# Antibody mutations at the surface of a MIP18 family-like domain

A cysteine in a short loop, flanked by glycine and proline, is the most distinctive residue of this site on a MIP18 family-like domain-containing protein. The site also includes an acidic loop, several helical segments and a phenylalanine-rich tail.

Target: MSELPSKEALLEALKVVKDPEIPVNVVDLGLIYRLEVKEGGEVDIDMTLTSMGCPVQDMIQADAELACVQVEGVKKVNVEFVWSPPWSPAKMSEDGKKQMRMFGFNF

Starting antibody Fv: VH: QVQLVQSGAEVKKPGASVKVSCKAFGYTSTRQFIHWVRQAPGQGLEWVGWIFILNGKANYAQKFQGRVTMTRDTSISTAYMELSRLRSDDTAVYYCARAPVIFNVLRIWGQGTMVTVSS VL: DIQMTQSPSSVSASVGDRVTIACRASESINSDLNWYQQRPGKAPQLLIYAASYSMSGVPSRFSGSGSGTDFTLTINSLQPEDFATYYCQQTYTTRFTFGGGTKLEIK

This is the structural model for those sequences.
């Protein structure tokens, strides 16, 4: 049956999106600002980055879209980069902060 | 643990080209940036450009457009910077540095390669 | 490209002194600013990222502050190992820019 995907399943799917050098995922980094499941299985995601200087936003966008499209009930994924409010380390989960400290970053 | 090892010092004449290599050891991924930063003797750091190892896309500081080419060979985990039509003010130490995709920090640096351009 | 202006270009100080180094961006870069320390004959090392967050192992006497266009690095109670050159770097655009550097010399 056409059940709508859950936000929880989508957030879990997004945890595969991470940097290979600093393998903390985009959810634990606090980069997902909004996730909305619409009628018909369309998903809107507002995502940010740690700074605007990232030259591969399109690759990160594609990774997020690919991860979410795998979730049962998803028909379409729209990822949009947003820059307000600016990201800060305070947006990380405690698990994210713990992992970042393993790679030499204090928060 | 990732380490970057660069090729050895070069002495060149004006008008020549130089190609500096930067080999990655340890955990490696093609989804990484290699930046090149140079430093003339007694001077500050100057960003030359970056290359994204996965696809070879590069971006250069405007000052170096038309004279610099950044390439890579993923089979040997090596990035290259080639600077052409050398002049004496290109004399510098050239560093490679690795940046993660998500964080814009130059966290891991090579040892530097001295390039001397003299007549 | 965004211009980064550091001041002073050099400073002469004694062990135990407090030193403040300024960095100004030609346009707002939010908090997308890093600080590097370079000791003679060595590659630069990342000290501070996102204007105010220290890397692991960086002594607490180092602190960064600022946002927008005006940033500072403060070193309280200088130690002999702190005599080095310090560079700011913006990461707000895809073409990174360094400040001109501040050489900190022993008096």
């Amino acid at each position: 049956m056409s059940e709508l995907p859950s936000k929880e399943a989508l957030l879990e799917a997004l945890k595969v999106v991470k940097d290979p050098e600093i393998p903390v995922n985009v959810v634990d980094l606090g980069l997902i600002y909004r996730l909305e499941v619409k009628e018909g299985g369309e998903v809107d995601i507002d995502m940010t980055l740690t700074s605007m200087g990232c030259p591969v936003q399109d690759m990160i966008q594609a990774d997020a879209e690919l991860a979410c499209v795998q979730v049962e009930g998803v028909k379409k994924v729209n990822v949009e980069f947003v820059w307000s409010p600016p990201w800060s380390p305070a947006k990380m989960s405690e698990d994210g902060k713990k992992q970042m400290r393993m790679f030499g970053f204090n928060f | 643990q990732v380490q970057l090892v660069q090729s050895g010092a070069e002495v060149k004449k004006p008008g020549a080209s130089v190609k500096v290599s930067c080999k990655a050891f340890g955990y490696t991924s093609t989804r990484q940036f290699i930046h090149w930063v140079r430093q003339a003797p007694g001077q500050g750091l100057e960003w030359v450009g970056w290359i994204f190892i996965l696809n070879g896309k590069a971006n250069y500081a405007q000052k170096f457009q038309g004279r610099v080419t950044m390439t890579r060979d993923t089979s040997i985990s090596t990035a290259y910077m080639e600077l052409s039509r050398l002049r004496s003010d290109d004399t510098a130490v050239y560093y490679c540095a690795r940046a993660p995709v998500i964080f814009n920090v130059l966290r891991i640096w090579g040892q530097g390669t001295m390039v001397t351009v003299s007549s | 490209d965004i211009q980064m202006t550091q001041s002073p270009s050099s400073v002469s100080a004694s062990v135990g002194d407090r030193v403040t180094i300024a960095c100004r961006a030609s346009e707002s870069i939010n908090s997308d600013l890093n600080w590097y320390q370079q000791r003679p004959g060595k590659a630069p090392q990342l000290l501070i990222y996102a204007a105010s967050y220290s890397m692991s192992g960086v002594p607490s006497r180092f602190s960064g502050s600022g946002s927008g266009t005006d940033f500072t690095l403060t070193i309280n109670s200088l130690q002999p190992e702190d005599f080095a050159t310090y560079y700011c770097q913006q990461t707000y655009t895809t073409r990174f820019t360094f400040g001109g550097g501040t050489k900190l010399e022993i008096k």

Residues are numbered sequentially along each chain. All structures and binding changes described here are computed predictions, not experimental observations.

1. Carrying heavy-chain R98H + F103N and light-chain S56T, the antibody is predicted to be a far weaker binder than the starting sequence, which remains the working design. Heavy-chain Phe103, in CDR-H3, lies against target Leu29, Thr50, Trp87 and Met100, whereas asparagine only grazes this largely hydrophobic pocket. Heavy-chain His98 trades a salt bridge to target Glu21 for a hydrogen bond. These losses plausibly outweigh the hydrogen bonds that light-chain Thr56 adds to target Gly104 and Asn106.

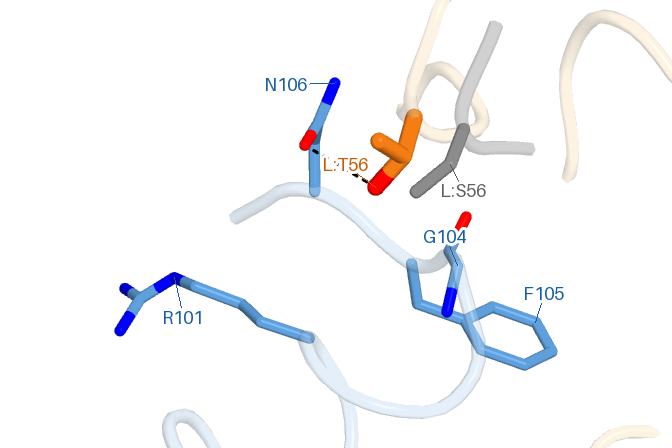
Light-chain S56T beside target Gly104 and Asn106, with the old side chain gray, the new one orange and target residues blue. Throughout, dashed lines are the polar contacts of just the one model drawn; the text follows the consensus of the predictions, so the two can differ.

2. Heavy-chain F103V against the working design gives the predicted advantage to the working design. Valine touches target Ile22 and Phe105 but gives up Leu29, Thr50, Trp87 and Met100. Although hydrophobic, it appears too short to fill the pocket.

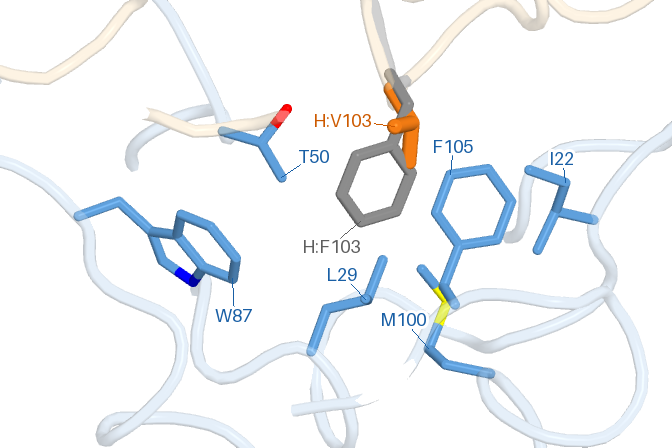
Heavy-chain F103V among target Ile22, Leu29, Trp87 and Met100.

3. The predicted effect of heavy-chain F33K + I102N and light-chain S54K is much weaker binding. No reliable complex emerges, so the new contacts are unknown. Previously, heavy-chain Phe33 covers target Pro55 and Val56, and heavy-chain Ile102 meets Lys18, Asp19 and Leu29. Polar replacements may sacrifice that packing.

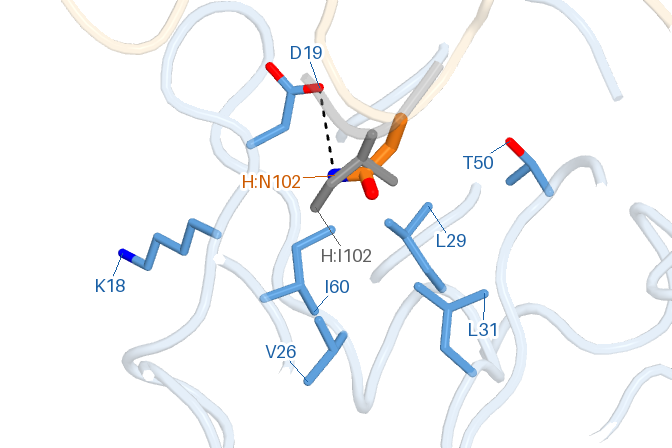
Heavy-chain I102N near target Lys18, Asp19 and Leu29.

4. With light-chain S56P, the antibody is predicted to bind more weakly than the working design. Proline still rests against target Gly104, but their backbone hydrogen bond disappears, consistent with proline having no amide hydrogen. Hydrogen bonds to the neighbouring backbone of target Phe103 and Asn106 also go.

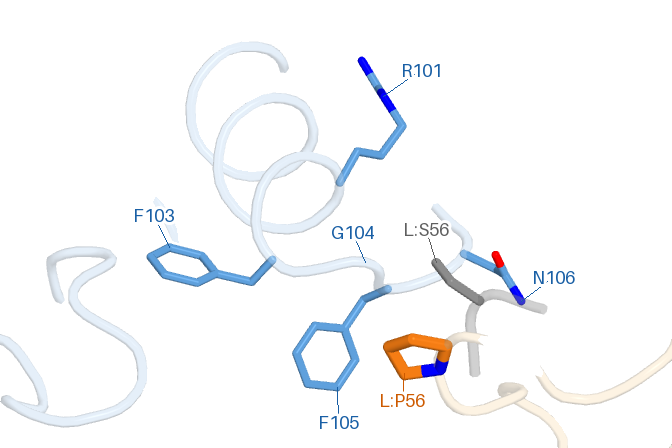
Light-chain S56P beside target Phe103, Gly104 and Asn106.

5. Between heavy-chain R31Y with light-chain Y53L + S54R and the working design, predicted binding favors the working design. Heavy-chain Tyr31 keeps target Pro20 and Met59 but cannot form arginine's salt bridge to Asp63. Light-chain Leu53 retains target Pro89 and loses Phe107, while light-chain Arg54 preserves the backbone bond to Asn106. Either loss could contribute.

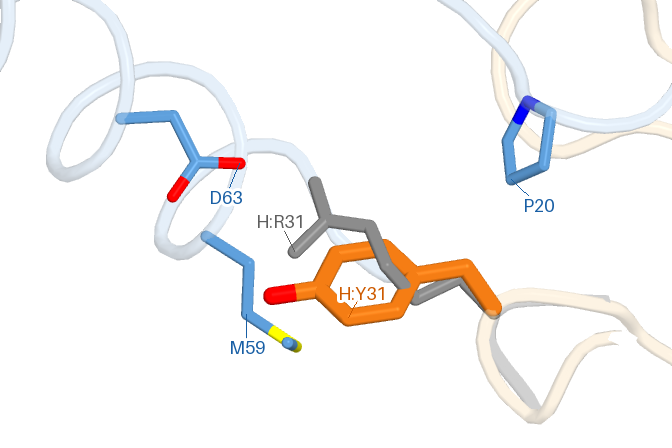
Heavy-chain R31Y with target Pro20, Met59 and Asp63.

6. Heavy-chain V101I + F103L and light-chain D32N are expected to leave binding neither stronger nor weaker, and are not retained. Heavy-chain Ile101 shifts from target Met59 and Ile60 toward Asp19, Pro20 and Val56. Heavy-chain Leu103 keeps target Trp87 and Met100 but loses Leu29, and light-chain Asn32 skims target Thr50. The tie may conceal opposing effects.

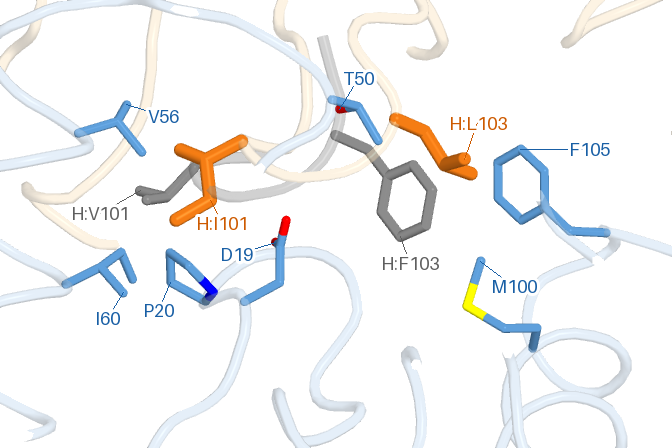
Heavy-chain V101I + F103L near target Asp19, Val56, Met100 and Phe105.

7. Carrying heavy-chain P100Y + V101N and light-chain Y49V, the antibody is modelled as a weaker binder than the working design. Heavy-chain Tyr100 gains target Phe105, but heavy-chain Asn101 loses valine's packing against Met59 and Ile60 and its backbone bond to Asp19. In the framework, light-chain Val49 no longer reaches target Asn106 or Phe107.

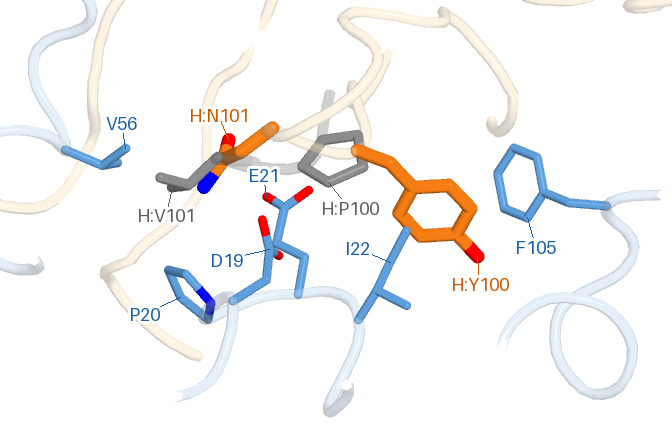
Heavy-chain P100Y + V101N near target Asp19, Glu21 and Phe105, with the old binder superimposed on the new pose.

8. Heavy-chain N104S against the working design is a predicted tie, and asparagine stays. Both small polar side chains hydrogen-bond to target Ser51, which may explain why they seem interchangeable.

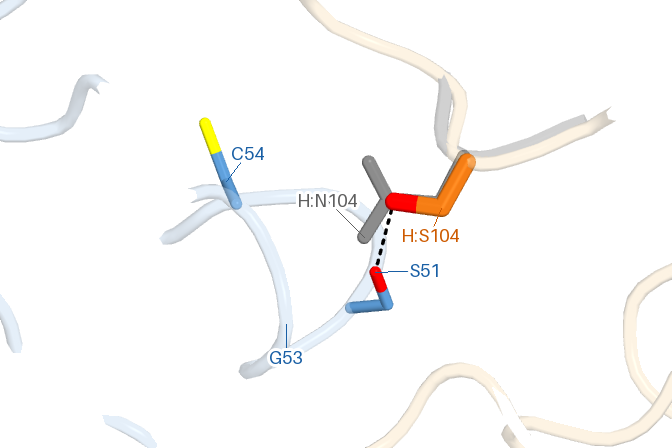
Heavy-chain N104S beside target Ser51, Gly53 and Cys54.

9. The expected effect of heavy-chain Y27H + F103M and light-chain Y53N is that binding becomes far weaker. The antibody cannot be placed with confidence. The mutations replace aromatic residues that meet target Pro20, the Trp87 pocket, and Pro89 with Phe107, respectively, but their individual costs cannot be separated.

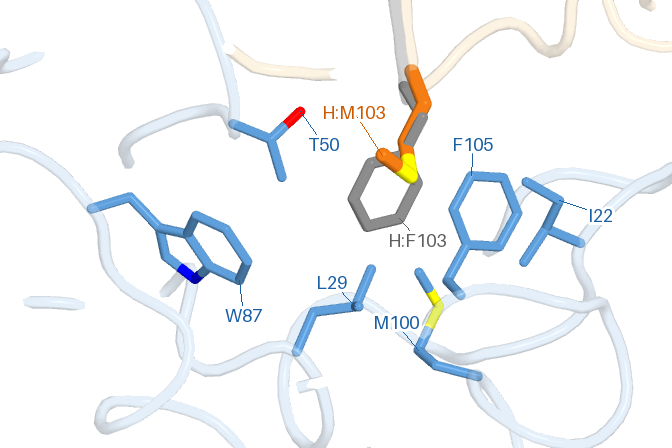
Heavy-chain F103M among target Leu29, Trp87 and Met100.

10. With light-chain D32N alone, the antibody is predicted to be a stronger binder, and this becomes the working design. The CDR-L1 aspartate rests against target Ser51, whereas asparagine only brushes Thr50, so the contacts do not readily explain the gain. A neutral amide may be cheaper to bury beside this loop than a carboxylate.

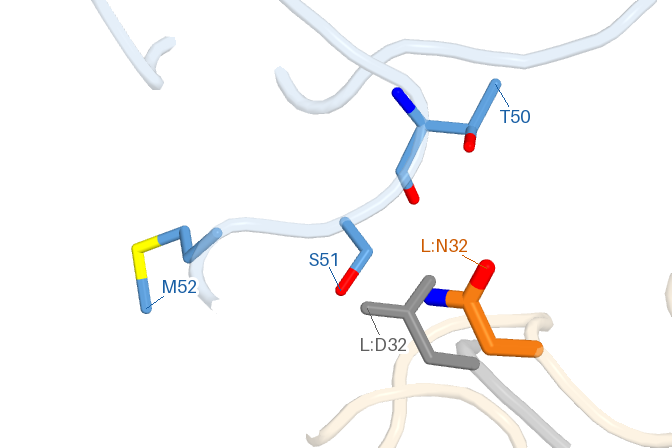
Light-chain D32N beside target Thr50, Ser51 and Met52.

11. Setting heavy-chain S29H and light-chain S31N + F96W against the working design gives the variant a large predicted advantage, and all are carried forward. Heavy-chain His29 keeps serine's contact with target Pro20, while light-chain Asn31 gains a hydrogen bond to the target's Trp87 backbone. Light-chain Trp96 makes no persistent target contact, so any contribution is presumably indirect. No single mutation can be credited.

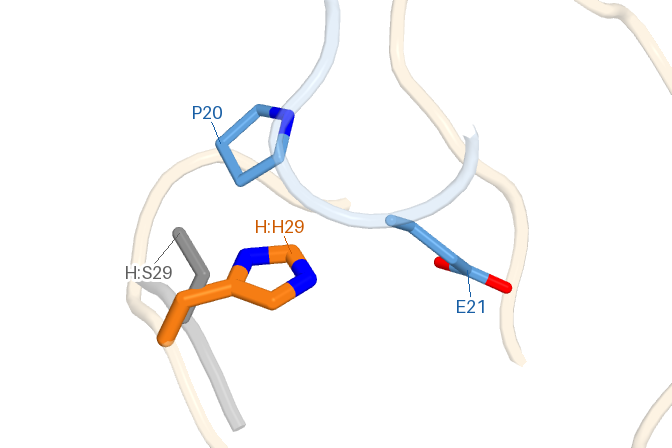
Heavy-chain S29H beside target Pro20 and Glu21.

12. Heavy-chain Q32Y is expected to strengthen binding, and joins the working design. Glutamine has no lasting target contact, whereas the tyrosine lies against target Glu21. Heavy-chain His29 now also touches and hydrogen-bonds to Glu21, suggesting that the ring helps settle CDR-H1 around this glutamate.

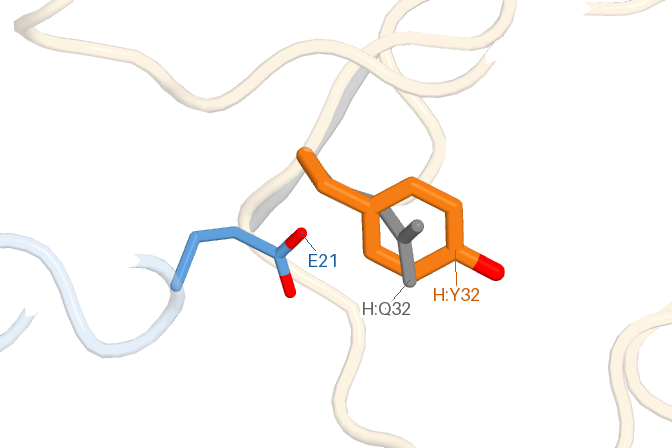
Heavy-chain Q32Y beside target Glu21.

13. Carrying heavy-chain R31L, the antibody is predicted to bind far more weakly than the working design. Leucine preserves packing with target Pro20 and Met59 but loses the salt bridge to Asp63, and some CDR-H3 packing lapses. Tyrosine loses the same bridge in design 5, which suggests that the positive charge matters.

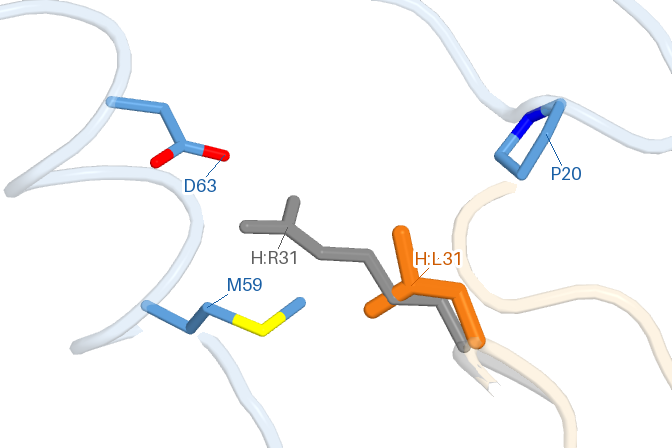
Heavy-chain R31L with target Pro20, Met59 and Asp63.

14. Heavy-chain H29S with light-chain N31D + Y92F, compared with the working design, leaves the working design far ahead in predicted binding. Restoring heavy-chain Ser29 removes histidine's hold on target Glu21, and heavy-chain Tyr32 loses that contact too. Light-chain Phe92 gives up packing with target Met52 and the backbone bond to Gly53. Light-chain Asp31 loses what is by now only a faint contact around target Trp87.

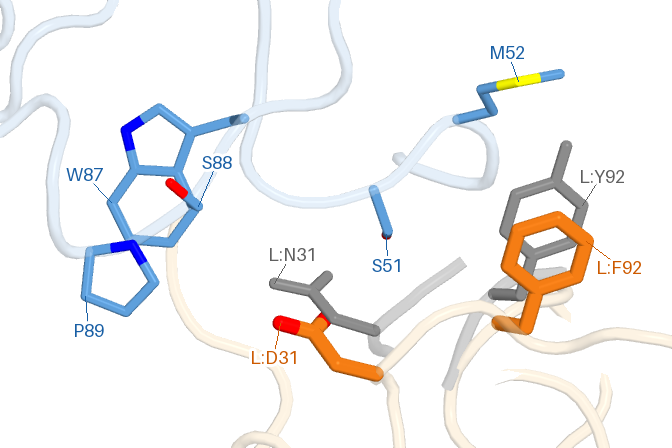
Light-chain N31D + Y92F near target Ser51, Met52 and Trp87.

15. The predicted effect of heavy-chain F103L alone is weaker binding. Leucine keeps target Ile22 and Trp87 and picks up Phe105, but no longer reaches Leu29 or Met100. It apparently fills the pocket less well, a cost that light-chain D32N may mask in design 6.

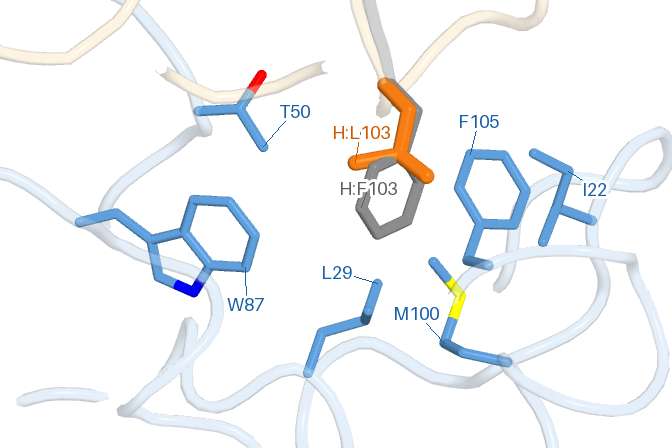
Heavy-chain F103L among target Ile22, Leu29, Trp87 and Met100.

16. With heavy-chain P100V + F103D and light-chain Y53A, the antibody is expected to be a far weaker binder than the working design. Its placement is too uncertain to assign contacts. Aspartate would bring charge into the hydrophobic pocket, and alanine removes the ring covering target Pro89 and Phe107. Both are plausible penalties.

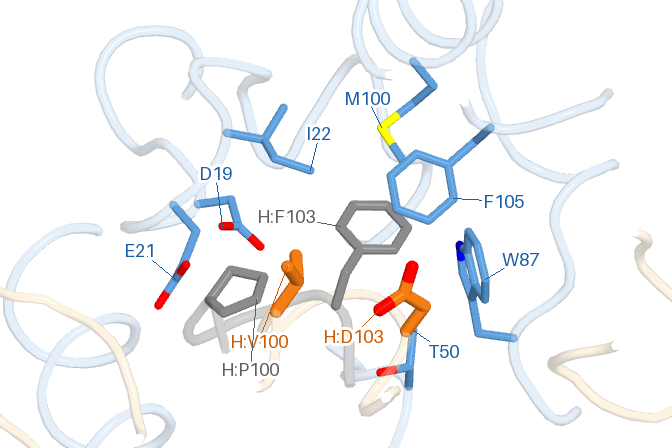
Heavy-chain P100V + F103D near target Glu21, Ile22, Trp87 and Met100.

17. Between heavy-chain R107Y and the working design, the predicted advantage lies with the working design. Arginine hydrogen-bonds to the backbone of target Phe103 and lies against Phe105. Tyrosine instead engages target Glu21, which loses its contact with heavy-chain Tyr32. Leaving the tail for an already well-surrounded glutamate seems a poor exchange.

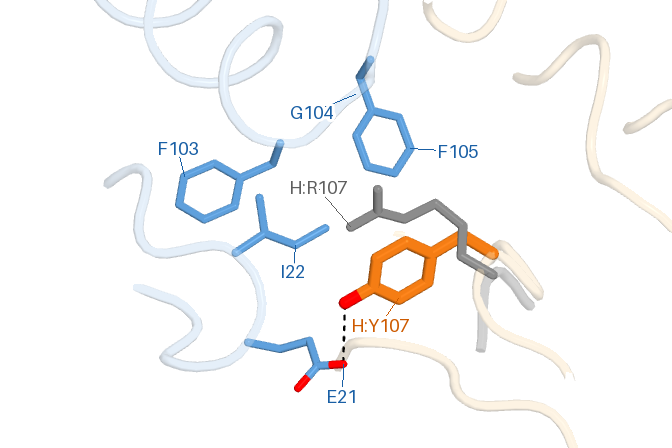
Heavy-chain R107Y with target Glu21, Phe103 and Phe105.

The best design overall is design 12, which combines heavy-chain S29H + Q32Y with light-chain S31N + D32N + F96W. It is predicted to bind far more strongly than the starting antibody, through a confidently modelled interface.

Final sequence: VH: QVQLVQSGAEVKKPGASVKVSCKAFGYTHTRYFIHWVRQAPGQGLEWVGWIFILNGKANYAQKFQGRVTMTRDTSISTAYMELSRLRSDDTAVYYCARAPVIFNVLRIWGQGTMVTVSS VL: DIQMTQSPSSVSASVGDRVTIACRASESINNNLNWYQQRPGKAPQLLIYAASYSMSGVPSRFSGSGSGTDFTLTINSLQPEDFATYYCQQTYTTRWTFGGGTKLEIK

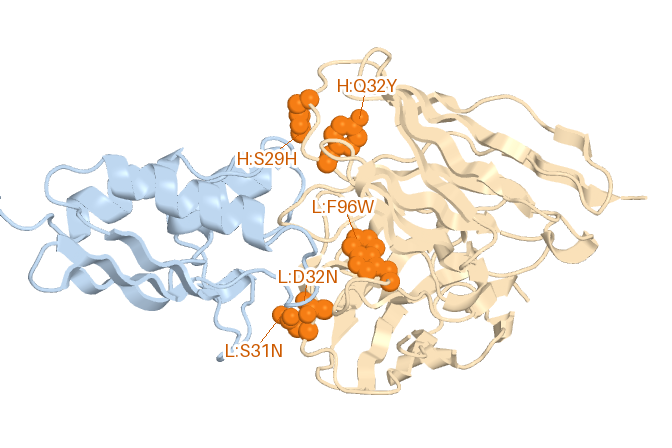
The final complex, with the target pale blue, the binder pale orange and the mutated side chains as orange spheres.

The predictions favor a hydrophobic CDR-H3 core, with heavy-chain Val101 and Ile102 bonded through their backbones to target Asp19, and heavy-chain Phe103 filling the pocket of Ile22, Leu29, Trp87 and Met100. Around this core, they favor heavy-chain Arg31 paired with target Asp63, heavy-chain His29, Tyr32 and Arg98 gathered at Glu21, and heavy-chain Arg107 against the tail. Either asparagine or serine serves at heavy-chain position 104.

On the light chain, the predictions prefer neutral Asn32 beside target Thr50 and Ser51, and a backbone at position 56 that can hydrogen-bond to target Gly104. Light-chain Tyr49, Tyr53 and Tyr92 seem worth keeping, as do Asn31 and Trp96, although that evidence comes only from combined mutations. The changes to avoid, on these predictions, are smaller or polar residues at heavy-chain position 103, loss of arginine at heavy-chain positions 31 and 107, and proline at light-chain position 56.